Mutating a minibinder against a Caulobacter RelE/ParE family toxin

A phenylalanine in a loop is the only aromatic residue at the site studied here, where it keeps company with leucines, an isoleucine and several charged side chains. The target is a RelE/ParE family toxin from a type II toxin-antitoxin system of an unclassified Caulobacter, and the sequence may cover just one domain.

Target sequence: MKVEISAAARRDIQYLRRWLAGRSPDTAKRASQTIVVAIASLNQFPERGLSVRGDLRELIVPFGSAGSVLRYGIVADRVTIARVFHSLERR

Starting binder, 90 residues: MSPQEKKFLALNPKDQLKVLKQRMIDVVNMEKATLKFFKHQLKKVGKGNKKERKRIKKYKKRYMKNFKKAAKRNMKKLRKQMKEIKKKMQ

Predicted structure:
Amino acid sequence: MKVEISAAARRDIQYLRRWLAGRSPDTAKRASQTIVVAIASLNQFPERGLSVRGDLRELIVPFGSAGSVLRYGIVADRVTIARVFHSLERR
Amino acid sequence: MSPQEKKFLALNPKDQLKVLKQRMIDVVNMEKATLKFFKHQLKKVGKGNKKERKRIKKYKKRYMKNFKKAAKRNMKKLRKQMKEIKKKMQ
Repeated sequence: MKVEISAAARRDIQYLRRWLAGRSPDTAKRASQTIVVAIASLNQFPERGLSVRGDLRELIVPFGSAGSVLRYGIVADRVTIARVFHSLERR
Repeated sequence: MSPQEKKFLALNPKDQLKVLKQRMIDVVNMEKATLKFFKHQLKKVGKGNKKERKRIKKYKKRYMKNFKKAAKRNMKKLRKQMKEIKKKMQ
């Protein structure tokens, strides 16, 4: 599987990183690294996420007591990260 | 090919087995971490918001059911890869 990150998801990750950095720079760095690793894992394990609607799946990426939710789609041999949310509350 | 996959393929078979064993451990640890995430989400919402708590609990039930199915398939795939590597070492 080839994994791609959409422009929207890249912006989401940058926003999350900035928001976390304002609270804890170390947490922001670890969260970014954890998110990148989780995205890369979908190359081998695209079925990890919960099917939520149509082709869309969601993968929870925990870090510390917080985490994020990756929203992604699978089409043919491609995984595309559509969005990255910082919680379950604002989706 | 990802940089991580290129690095894996360059390893000798013994080190490849160590990486695969760690990936199996990571699958088990991810379940614990995911349950901790849901506990924290429910704590943040608080007991007074019954509608949001019900929504999160329903999502958690669906998510963990899917997680366990995917983890079982992933573990089977990892065990198969280890078996093939061990054959090459013989």

All structures and outcomes here come from computation, and none is measured in an experiment.

The binder meets the target mainly through its second and third helices. Helix 2 lies against the target's I60, P62 and L88, while helix 3 runs past the target's L50 toward that phenylalanine, F45. Each variant carries one mutation in the binder and is compared with the parent, meaning the best design so far. At first, the parent is the starting binder.

Variant 1. Suppose the budget covers only variants that improve binding. Does Q4E qualify? Prediction: it doesn't; binding is flat. The binder's Q4, in helix 1, only grazes the target's A40, and glutamate makes no lasting contact there. The new negative charge has no evident partner, and there is little to lose. The parent stays.

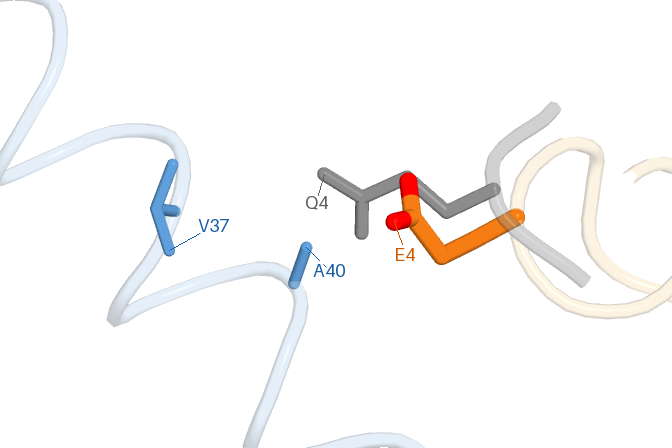
Q4E near target V37 and A40, with the old side chain in gray, the new one in orange and the target's residues in blue. Dashes in these pictures mark polar contacts in a single prediction; the text follows the consensus of the predictions, so the two can differ.

Variant 2. What happens to binding in the F38R variant? Prediction: it likely falls sharply. The binder's F38, in helix 2, rests against the target's I60 and L88. With arginine, the complex cannot be modelled with confidence, so there are no new contacts to read. A plausible inference is that these two oily side chains make a poor home for a charge that needs water or a polar partner. F38 stays.

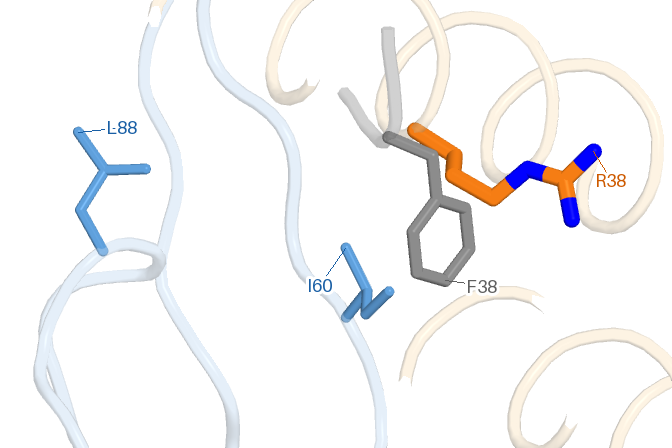
F38R with target I60 and L88.

Variant 3. What verdict would you give R55F for binding the target? Prediction: neutral; binding is flat. The binder's R55, in helix 3, hydrogen bonds to the backbone of target L88 but sits near another positive charge, target R91. Phenylalanine gives up the bond, removes the charge and leans on L88. Elsewhere, binder A70 reaches target F45 and binder Q41 stops pressing on L88. Gains and losses may simply cancel, and the parent stays.

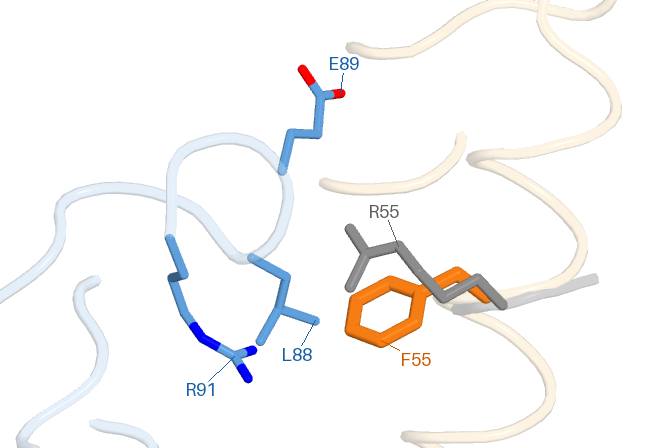
R55F with target L88, E89 and R91.

Variant 4. How would you characterise the impact of Y63F on the bound state? Prediction: the bound state is destabilised. The binder's Y63, in helix 3, lies against target L50 and I60 and hydrogen bonds to the I60 backbone. Phenylalanine keeps both nonpolar contacts and adds target L59, but has no hydroxyl for the bond. A purely nonpolar ring may suit this spot less well, with a polar backbone group so close. Y63 is kept.

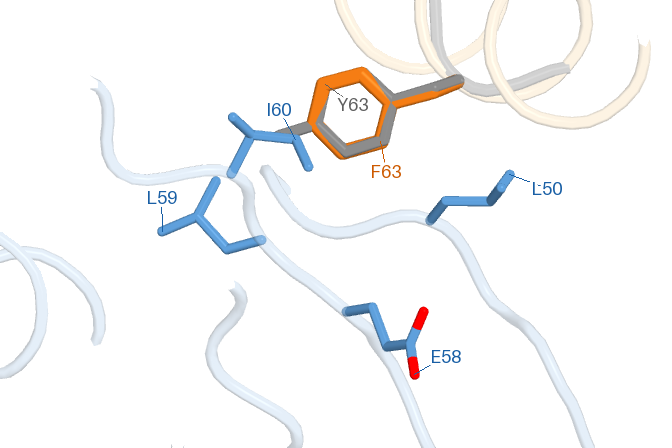
Y63F with target L50, E58, L59 and I60.

Variant 5. What would you expect if R62I were applied to the binder? Prediction: expect roughly unchanged binding. The binder's R62, in helix 3, covers target L50 and hydrogen bonds to the backbone of target S51. Isoleucine keeps only the L50 contact, and binder N66 also loses its bond to the backbone of target G49. Those bonds seem dispensable, perhaps because water can replace them. The parent stays.

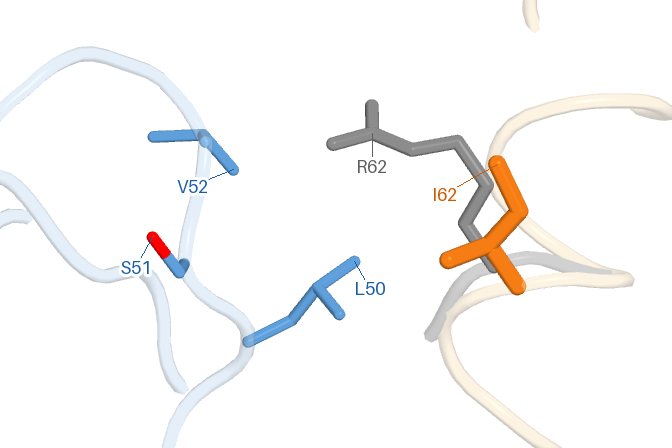
R62I with target L50, S51 and V52.

Variant 6. Is L78Y likely to make the binder stickier toward the target? Prediction: no, likely unchanged. The binder's L78, late in helix 3, has no consistent contact with the target. The longer tyrosine reaches target F45. Two aromatic rings can pair well, but this touch at the edge of the interface appears to add little, and it is not carried forward.

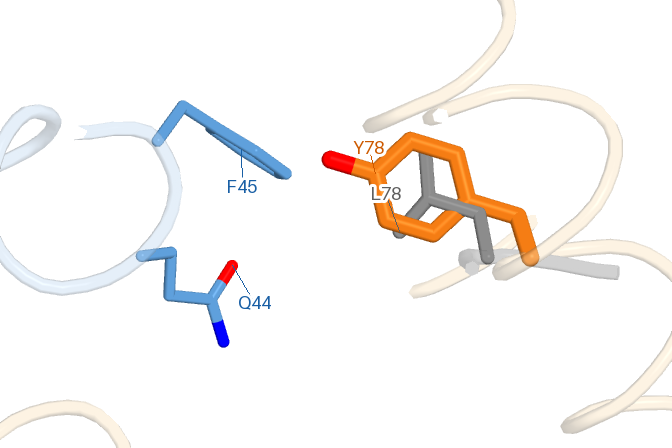
L78Y with target Q44 and F45.

Variant 7. If only improved binding earns a place, does H40R qualify? Prediction: it doesn't; binding is flat. The binder's H40, in helix 2, touches target S65 and hydrogen bonds to its backbone. Arginine keeps this and adds bonds to the backbones of target G64 and A66. It may pay for them by shedding water and fixing a long, flexible side chain in place. The parent stays.

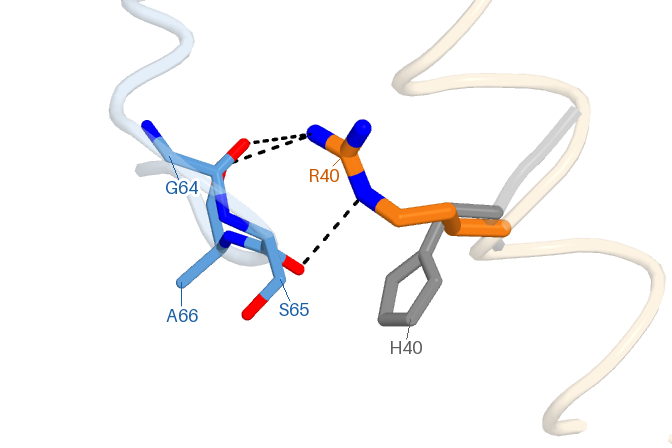
H40R with target G64, S65 and A66.

Variant 8. What happens to binding with R62Y? Prediction: it likely stays put. Like isoleucine before it, tyrosine keeps the contact with target L50 and gives up arginine's bond to the target's S51 backbone. Three very different side chains now fare alike, which suggests that some carbon surface against L50 is enough here. R62 remains.

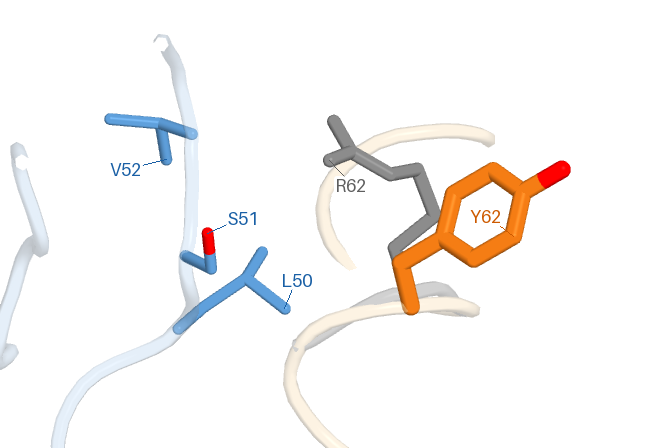
R62Y with target L50, S51 and V52.

Variant 9. What is your verdict on Y63H? Prediction: neutral; binding is flat. Histidine still touches target I60 but loses both the backbone bond and target L50. Meanwhile, binder M30 and F67 reach target L59, and F67 also meets target R48. Binder Q41 loses its bond to target L88, and binder V45 leaves target E89. Since Y63F loses the same I60 bond and fares worse, that bond cannot be the whole story. Histidine's polar ring, or the shifted contacts, may compensate. The parent stays.

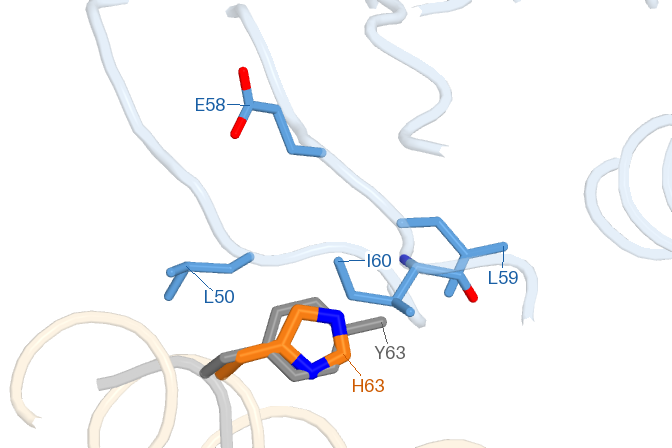
Y63H with target L50, E58, L59 and I60.

Variant 10. How does N74H affect the bound state? Prediction: the bound state is stabilised. At this helix 3 position, both asparagine and histidine lie against target F45, though a flat ring may fit the phenylalanine better. The wider interface shifts too. Binder S2 hydrogen bonds to target N43, binder Q4 settles against N43, and binder R23 meets target Q44. Binder M30 leaves target P62, and binder Q41 loses its hold on target L88. The gain could come from the ring or from this repositioning. The N74H variant becomes the parent.

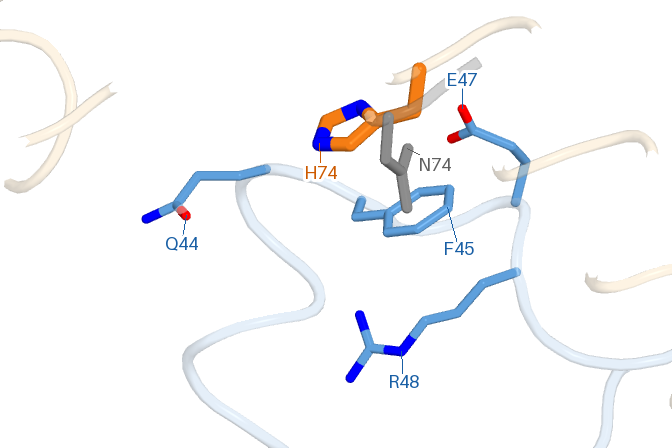
N74H with target Q44, F45, E47 and R48.

Variant 11. What would you expect from H40N? Prediction: expect roughly unchanged binding. In this parent, the binder's H40 rests on target S65 without a hydrogen bond. The smaller asparagine only brushes target G64 and S65, while binder E52 comes near the similarly charged target E89. Neither more contact with this loop, as in H40R, nor less seems to matter much. The parent stays.

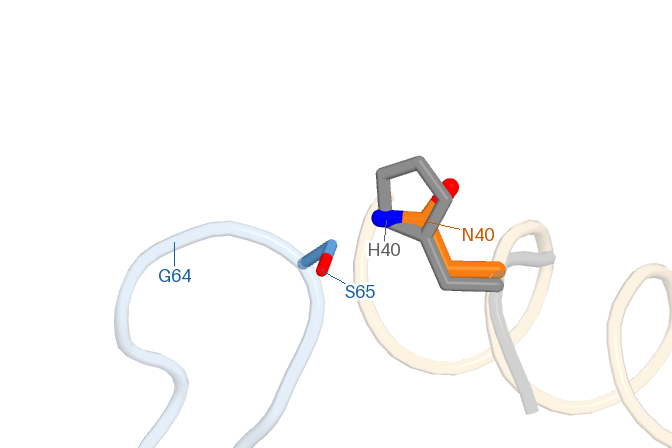
H40N with target G64 and S65.

Variant 12. Is F67Y likely to make the binder stickier? Prediction: no, likely unchanged. The binder's F67, in helix 3, lies against target R48, and an aromatic face is a reasonable neighbour for arginine. Tyrosine does the same, with no hydrogen bond to the target from its added hydroxyl. Binder M30 moves from R48 to target P62. The two rings look interchangeable, and F67 remains.

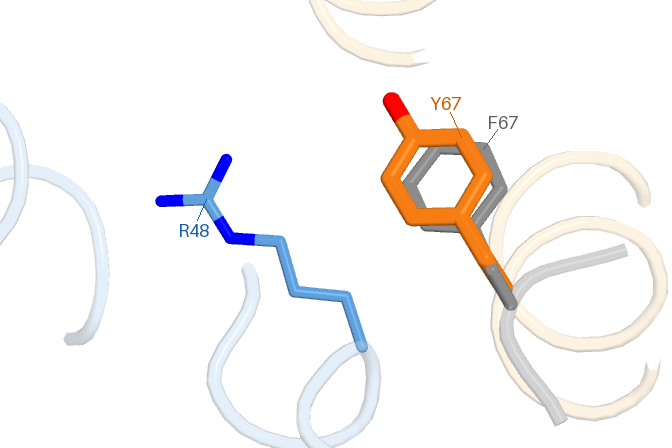
F67Y with target R48.

Variant 13. On the same tight budget, does Q4E qualify in the N74H parent? Prediction: it doesn't; binding is flat. The binder's Q4 now lies against target N43, so there is more to lose than in variant 1. Glutamate only skims target A40 and N43, and the lack of any clear penalty suggests that this helix 1 contact carries little weight. The parent stays.

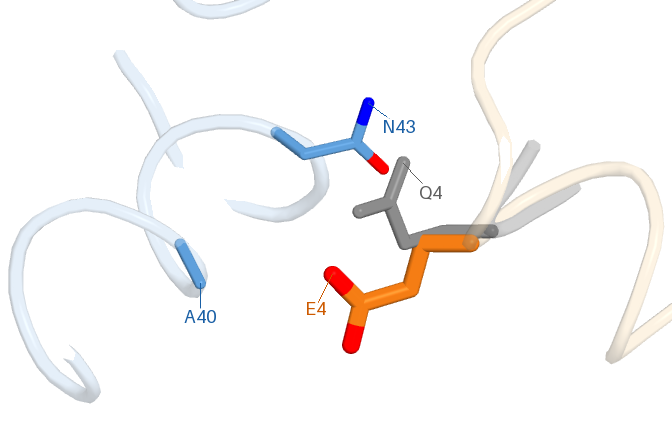
Q4E with target A40 and N43.

Variant 14. What happens to binding in the A71F variant? Prediction: it likely drops steeply. The binder's A71, in helix 3, has only a glancing contact with target F45, and phenylalanine gets no firmer hold. The contacts do not explain so large a loss. One possibility is that the ring crowds a space suited to a methyl group, disturbing the binder's own helices or their approach to the target. A71 is kept.

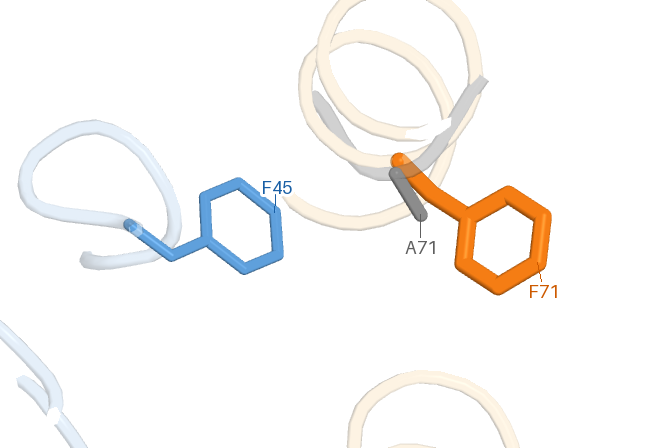
A71F with target F45.

Variant 15. What verdict would you give E52I? Prediction: neutral; binding is flat. The binder's E52, in helix 3, just reaches target E89, and isoleucine removes that negative charge without finding a partner. Binder R55 moves away from target R91 but loses its bond to the target's L88 backbone. Binder F38 also leaves L88, while binder Y59 gains R91. As with R55F, separating like charges at this end brings no net benefit. The parent stays.

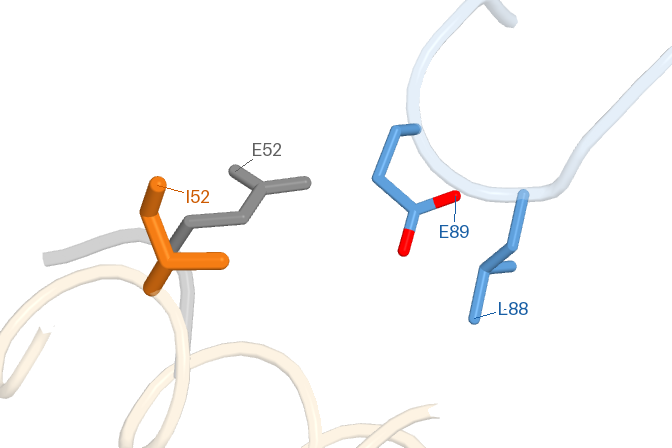
E52I with target L88 and E89.

Variant 16. How would you describe the effect of Q4H on the bound state? Prediction: the bound state is essentially unaltered. Histidine lies against target N43 much as glutamine does. Binder H74 gains a hydrogen bond to target Q44 as binder R23 loses one, binder S2 loses its bond to N43, and binder E52 nears target E89. These polar contacts appear easy to trade, and Q4 remains.

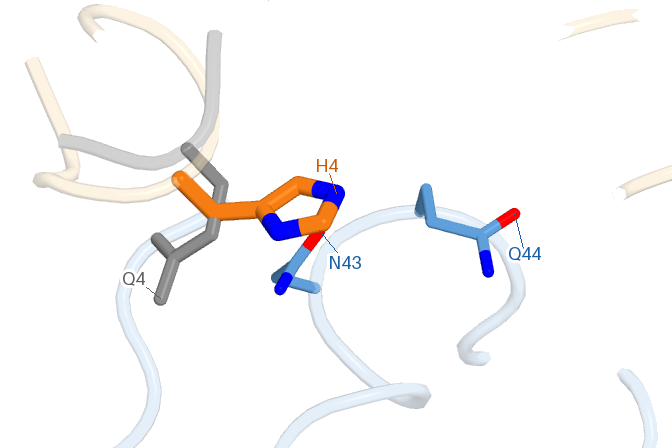
Q4H with target N43 and Q44.

Variant 17. What would you expect if F38I were applied? Prediction: expect weaker binding, likely. In this parent, the binder's F38 leans on target L88, whereas isoleucine touches target I60 instead. Binder Q41 regains target S87 and L88, and binder M30 shifts from target R48 to P62, but binder F37 loses P62 and binder Q4 loses target N43. Taken with F38R, this suggests that being nonpolar helps but is not enough, and that the ring's reach and shape matter. F38 stays.

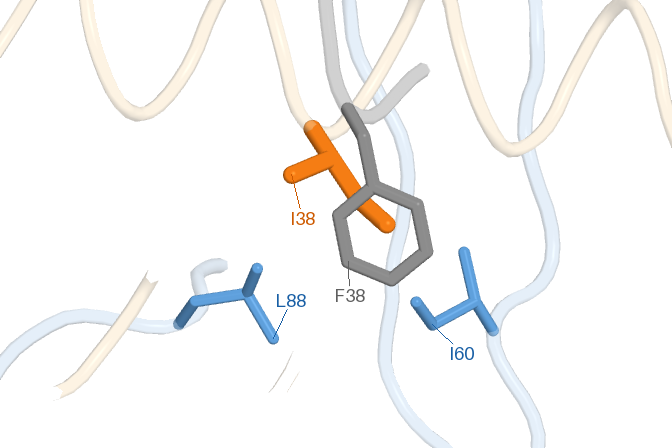
F38I with target I60 and L88.

Variant 18. Is M30E likely to make the binder stickier toward the target? Prediction: yes, likely stickier. The binder's M30, in helix 2, lies along target R48 but cannot answer its positive charge. Glutamate keeps that contact and adds a salt bridge, and binder A70 also closes against R48. Charge pairing is the likeliest reason for the gain. M30E joins N74H in the new parent.

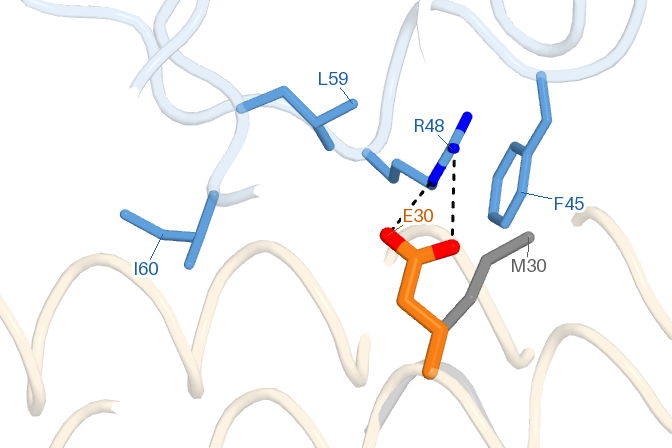
M30E with target F45, R48, L59 and I60.

Variant 19. With funds only for better binding, does Y59G qualify? Prediction: it doesn't; binding falls sharply. The binder's Y59, in helix 3, spans target L50 and L88 and hydrogen bonds to target E58. Glycine does none of this, and it also tends to loosen helices. Binder V27, T34 and R62 lose contacts with target F45, I60 and S51, respectively. New contacts, including a salt bridge from binder R73 to target E47, do not make up the loss, probably because a central anchor is gone. Y59 is kept.

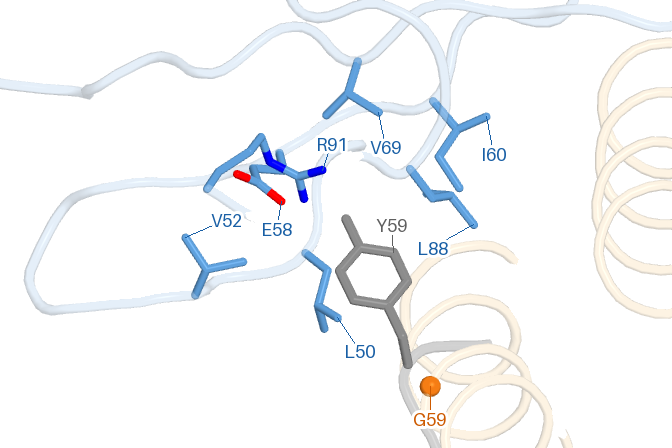
Y59G with target L50, V52, E58, I60, V69, L88 and R91.

The best design overall is the starting binder with M30E+N74H. It is predicted to bind far better than the start, and its interface is modelled with confidence.

Final binder: MSPQEKKFLALNPKDQLKVLKQRMIDVVNEEKATLKFFKHQLKKVGKGNKKERKRIKKYKKRYMKNFKKAAKRHMKKLRKQMKEIKKKMQ

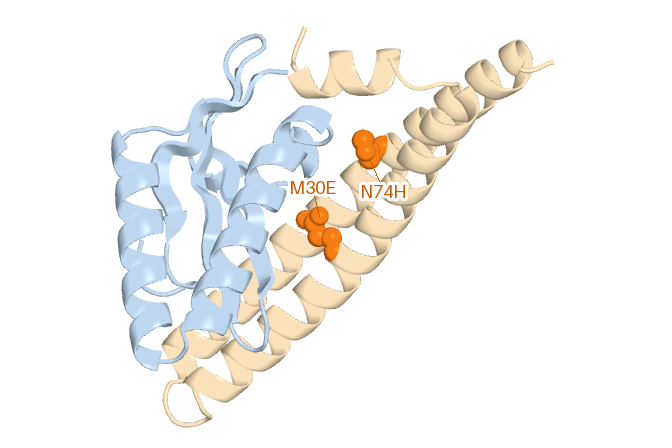
The whole final complex, with the target in pale blue, the binder in pale orange and the side chains that differ from the start as orange spheres.

What does this target want from a binder? The predictions favour aromatic side chains over the nonpolar patch formed by its L50, I60 and L88. On the binder, that means phenylalanine at 38 and tyrosine at 59, whose hydroxyl can also reach target E58. Position 63 does well with a ring bearing a polar group, either tyrosine or histidine. Binder F37 lies across target I60, P62 and L88, and binder N66 bonds to the target backbone at R48 and G49, though neither position is tested here.

Beside that patch, the predictions favour glutamate at binder position 30 to pair with target R48, and histidine at 74 against target F45. Binder positions 4, 40, 52, 55, 62, 67 and 78 accept the mutations tried with little predicted change, so an extra contact at these places is no assurance of a gain.

The changes to avoid, as modelled, are arginine or isoleucine at 38, glycine at 59, phenylalanine at 63 and a bulky ring in place of the small alanine at 71.